Target, cell division protein FtsQ from Fusobacterium: MIPSQFLNLDIFKIKKINIGENSKILNEELSAVAEKIYDKSIWQIDMKKLKQELSKDIRLESVEISHDKVGELNFKVEEKELLYYAQIGERIYLMDKKGEVFGYFNERDKMSLPLLVSKDGKNVSSLVEVLSNLQEYSFYDSISQIYEVDRNRIDIILIDGTKIFTNTSVDKKKYKVAMALYFEIIKNKKIAYMDLRFQDFIIRYVEDDNGR

Starting binder, a 125-residue nanobody (VHH): QVQLQESGGGLVQPGGSLRLSCAASGLTSRRFAMGWFRQAPGKEREFVAMIYWANGRTDYADSVKGRFTISRDNGKNTVYLQMDSLKPEDTAVYYCAAEPIFPGYLDRSEPSYSWGQGTQVTVSS

In the starting model, CDR3 lay against the target's K110–L113 loop and nearby strands, while CDR1 and CDR2 met the helical residues D141, F183 and I186. Numbering is sequential along each chain, with no antibody scheme applied. Every structure and every effect on binding came from computational prediction, not measurement.

## Design 1: F102V

F102, in the binder's CDR3, rested against target K110, M111 and S112. The F102V binder was predicted to bind more weakly than the parent sequence, here the starting nanobody. It could not be placed reliably on the target, perhaps because valine is too short to cover that loop.

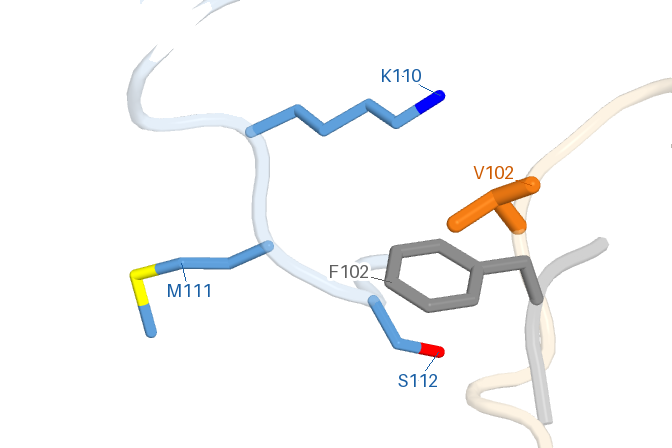
F102V beside target K110, M111 and S112, with the old side chain gray, the new one orange and target residues blue. Dashes in these pictures mark polar contacts in a single prediction; the discussion ignores those that don't recur across predictions.

## Design 2: F102R

F102R replaced the same ring on target K110–S112 with a long, charged side chain. Placed in the parent sequence, it shifted predicted binding unfavorably and left the pose uncertain. Arginine has reach but no aromatic ring, and its charge may have clashed with K110.

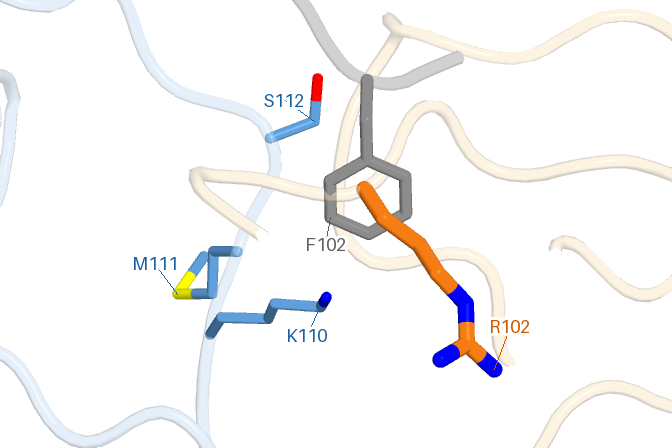
F102R laid onto the earlier design's pose, with target K110, M111 and S112.

## Design 3: P103I/Y105W

In CDR3, P103 touched target S112 and S144, while Y105 contacted Y85, L115 and Q145 and hydrogen-bonded to the L113 backbone. P103I/Y105W was expected to weaken binding. No dependable complex emerged. Losing proline's rigidity or adding tryptophan's bulk could each have been responsible.

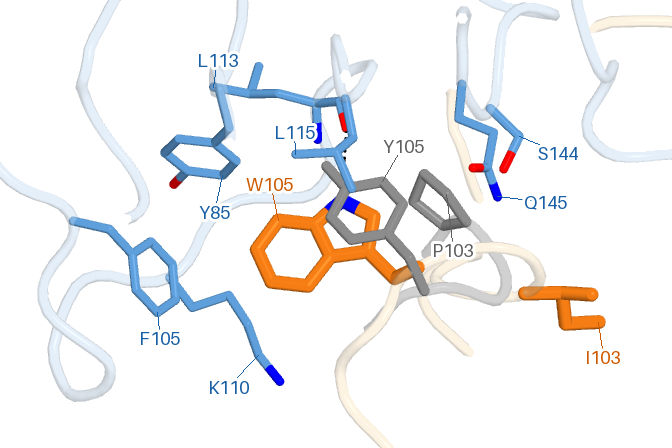
P103I/Y105W with target Y85, F105, K110, L113, L115, S144 and Q145.

## Design 4: R30L/R108D

R30 in CDR1 formed a salt bridge with target D141, and R108 in CDR3 sat near the like-charged target K110. I'd call R30L/R108D a predicted loser for binding. The pose was unresolved. Losing the salt bridge may have outweighed any relief of repulsion, but neither mutation was tested alone.

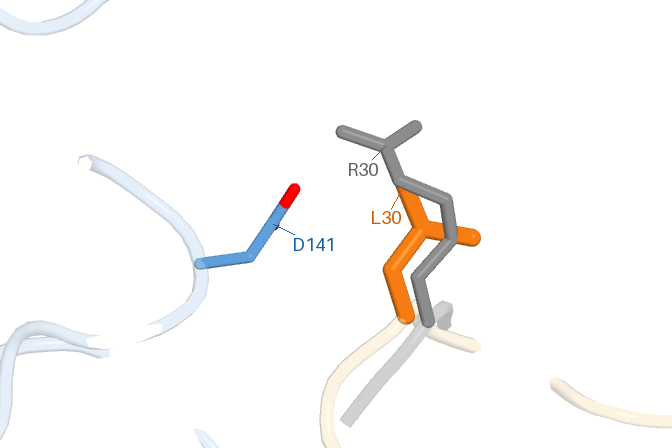
The R30L mutation beside target D141.

## Design 5: N55T

N55 in CDR2 leaned on the target's helical F183 and I186. The modeled complex suggested that N55T tightened binding, and it became the parent sequence.

T55 instead touched target S142, D160 and Y182 and hydrogen-bonded to D160. Binder R31 also gained a hydrogen bond to the target's L113 backbone, and binder R57 one to target T162. A compact side chain with a hydroxyl probably suited the acidic D160 and let neighboring loops settle.

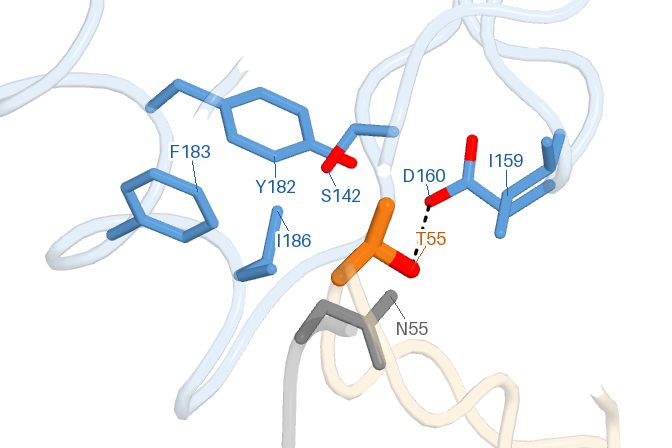
N55T with target S142, I159, D160, Y182, F183 and I186.

## Design 6: P103T

In the new parent, binder P103 sat against target L115. With P103T, the binder was predicted to bind far more weakly and had no trustworthy placement. Proline restricts the backbone, so it may have held CDR3 in a shape that threonine could not maintain.

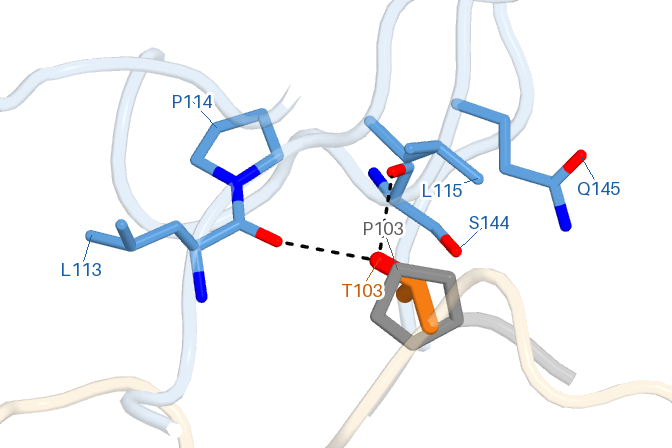
P103T with target L113, P114, L115, S144 and Q145.

## Design 7: F102Y

F102Y added a hydroxyl to the binder ring lying on target K110, M111 and S112. It left predicted binding about where it was and was not carried forward at this point. Tyrosine kept the same contacts, suggesting that the ring did the work.

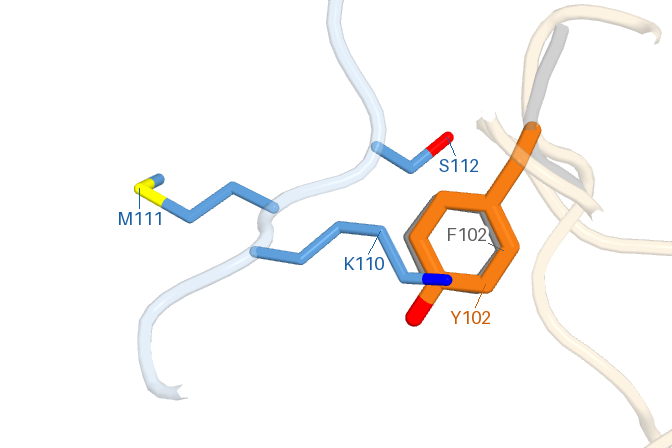
F102Y against target K110, M111 and S112.

## Design 8: T55E

Binder T55 touched target S142, D160 and Y182, with a hydrogen bond to D160. T55E was expected to weaken binding sharply. The model no longer settled on a pose. Glutamate probably put a negative charge beside D160 while removing the hydroxyl donor.

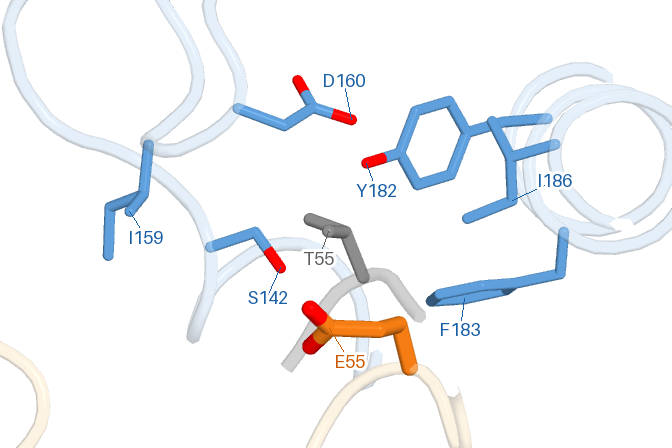
T55E with target S142, I159, D160, Y182, F183 and I186.

## Design 9: F102K

Binder F102 still covered target K110–S112. I'd call F102K a heavy loser for predicted binding. Its placement was unreliable. Like arginine, lysine lacks an aromatic face and would bring positive charge toward K110, either of which could explain the drop.

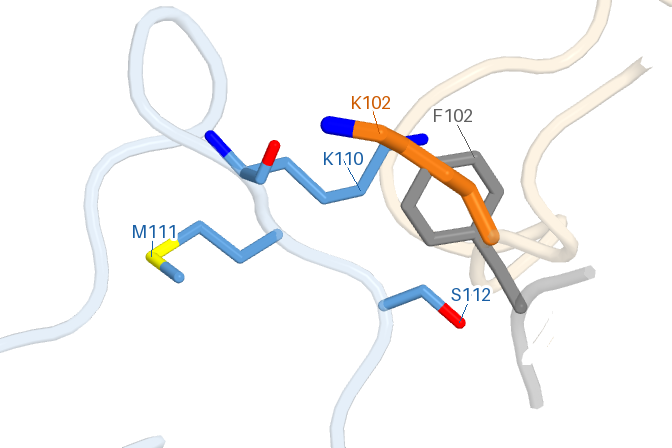
F102K laid onto the earlier design's pose, with target K110, M111 and S112.

## Design 10: Y105I

In this parent, binder Y105 rested on target Q87, having shifted from its starting contacts. The modeled complex suggested that Y105I tightened binding, so it joined N55T in the parent sequence.

I105 only grazed target Q87, I92 and L115, and these contacts did not explain the gain. A smaller hydrophobic side chain may simply have fitted more easily against these strands.

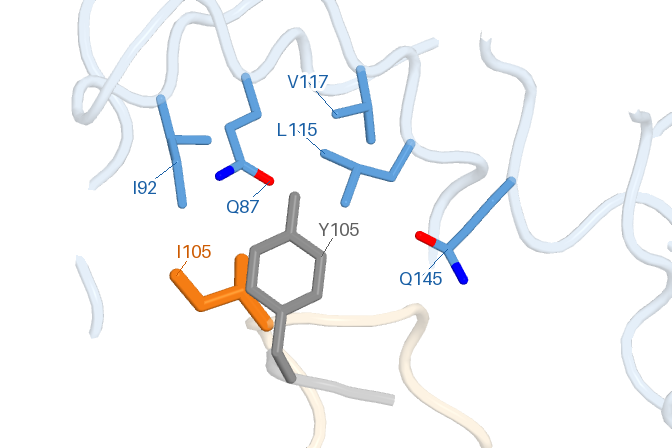
Y105I with target Q87, I92, L115, V117 and Q145.

## Design 11: I101L

I101 in CDR3 contacted target I159 and hydrogen-bonded through its backbone to S112. The I101L binder was predicted to bind about as strongly as the parent sequence, which stayed unchanged. Leucine preserved both interactions, as might be expected of a similarly sized hydrophobic residue.

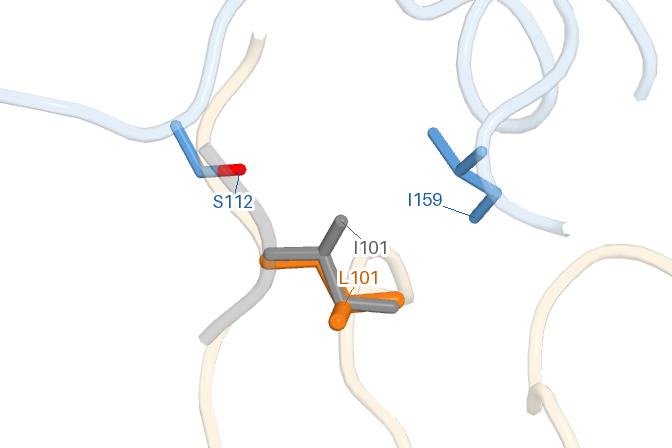
I101L with target S112 and I159.

## Design 12: I101R/G104R

Binder I101 met target S112 and I159, while G104, also in CDR3, just brushed Q145. I101R/G104R, placed in the parent sequence, shifted predicted binding unfavorably.

Both arginines kept the old contacts and added none. Binder I105 gained contact with target L115, but binder P103 lost S144 and Q145. Two large, charged side chains may have displaced the loop, though their separate effects were unknown.

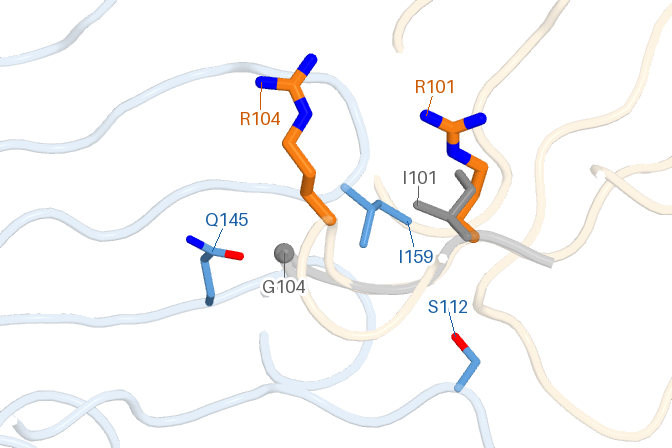
I101R/G104R with target S112, Q145 and I159.

## Design 13: P100I/F102Y

P100 in CDR3 had no consistent target contact, and F102 lay on target K110–S112. P100I/F102Y was expected to improve binding, and both mutations entered the parent sequence.

I100 lightly touched target S112, and Y102 kept the ring's contacts. Binder L106 gained contact with target K110, while binder P103 lost Q145. F102Y had been neutral in an earlier parent, which hints that P100I helped reshape the loop, but P100I was never tested alone.

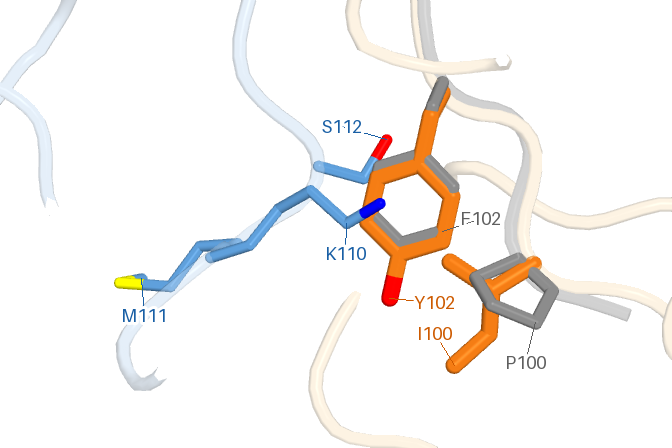
P100I/F102Y with target K110, M111 and S112.

## Design 14: P103D

Binder P103 now sat against target L115 and S144. I'd call P103D a loser for predicted binding.

D103 touched L115 and Q145 and hydrogen-bonded to S144 and Q145, and binder I105 gained contact with L115. However, binder L106 lost its backbone hydrogen bond to target K110. The new polar bonds apparently did not make up for proline's shaping of the loop, in line with the other substitutions here.

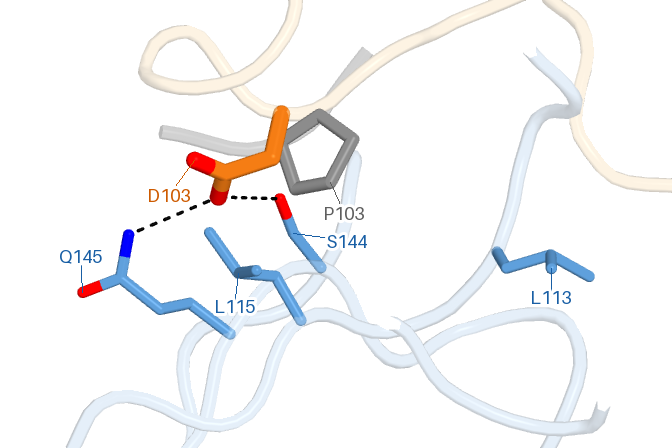
P103D with target L113, L115, S144 and Q145.

## Design 15: Y52N

Y52 in CDR2 lay against the target's I159–D160 loop. The modeled complex suggested that Y52N loosened binding greatly. The pose became doubtful, probably because small, polar asparagine could not replace the ring's coverage of hydrophobic I159.

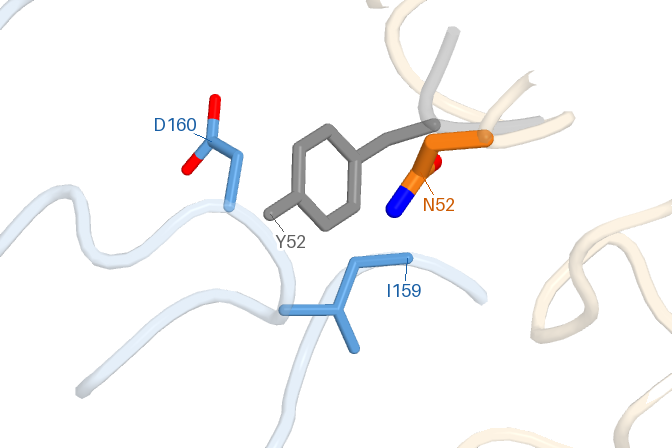
Y52N with target I159 and D160.

## Design 16: Y102N

Binder Y102 covered target K110, M111 and S112. The Y102N binder was predicted to bind far more weakly than the parent sequence, with no convincing pose. Asparagine is uncharged, so the missing aromatic ring was the likeliest common cause of the losses at this position.

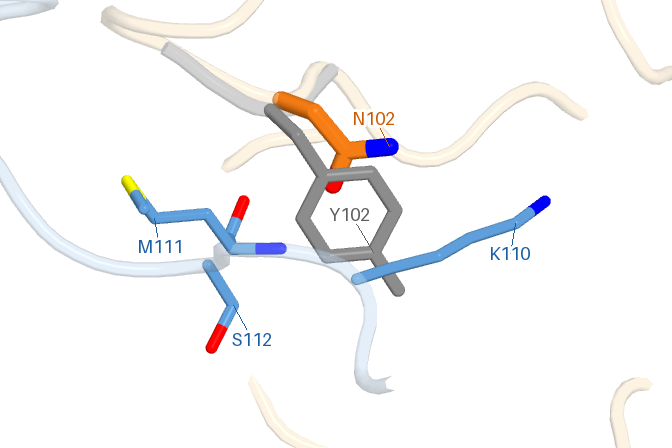
Y102N with target K110, M111 and S112.

## Design 17: R31I

R31 in CDR1 hydrogen-bonded to the target backbone at S112, L113, Y140, D141 and I143, and to the S112 side chain. It also touched P114 and I159. R31I shifted predicted binding very unfavorably, leaving no reliable complex. Isoleucine has neither arginine's reach nor its hydrogen-bond donors, so it presumably could not link the target's loop and helix.

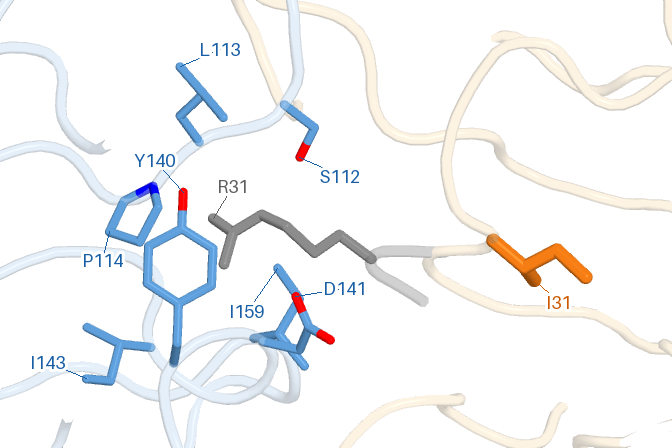
R31I laid onto the earlier design's pose, with target S112, L113, P114, Y140, D141, I143 and I159.

## The resulting binder and the site's preferences

The best sequence was design 13, carrying N55T/P100I/F102Y/Y105I: QVQLQESGGGLVQPGGSLRLSCAASGLTSRRFAMGWFRQAPGKEREFVAMIYWATGRTDYADSVKGRFTISRDNGKNTVYLQMDSLKPEDTAVYYCAAEIIYPGILDRSEPSYSWGQGTQVTVSS

It was predicted to bind far better than the starting nanobody, and its interface was modeled with confidence.

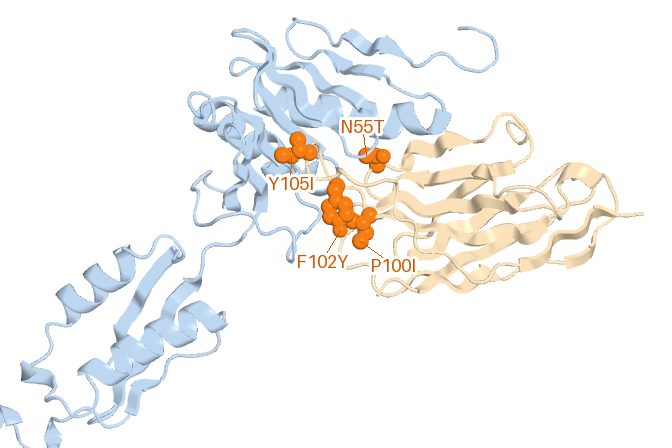
The whole final complex, with the target pale blue, the binder pale orange and side chains that differ from the start as orange spheres.

The predictions favored a binder anchored by R31, donating hydrogen bonds to the target backbone around S112 and D141, and by an aromatic ring, F or Y, at 102 on the target's K110–S112 loop. Around target I159 and D160, they favored tyrosine at binder 52, a small hydroxyl-bearing threonine at 55, and isoleucine or leucine at 101.

In the rest of CDR3, proline was preferred at 103 and isoleucine over tyrosine at 105, while I100 was supported only together with Y102. Binder R30 and D59 formed salt bridges with target D141 and K190, and binder R57 and L106 hydrogen-bonded to target T162 and K110, though none was tested individually.

The predictions argued against glutamate at binder 55 beside target D160, nonaromatic residues at 102, asparagine at 52, paired arginines at 101 and 104, and giving up R31 or P103, even where a replacement at 103 offered extra hydrogen bonds.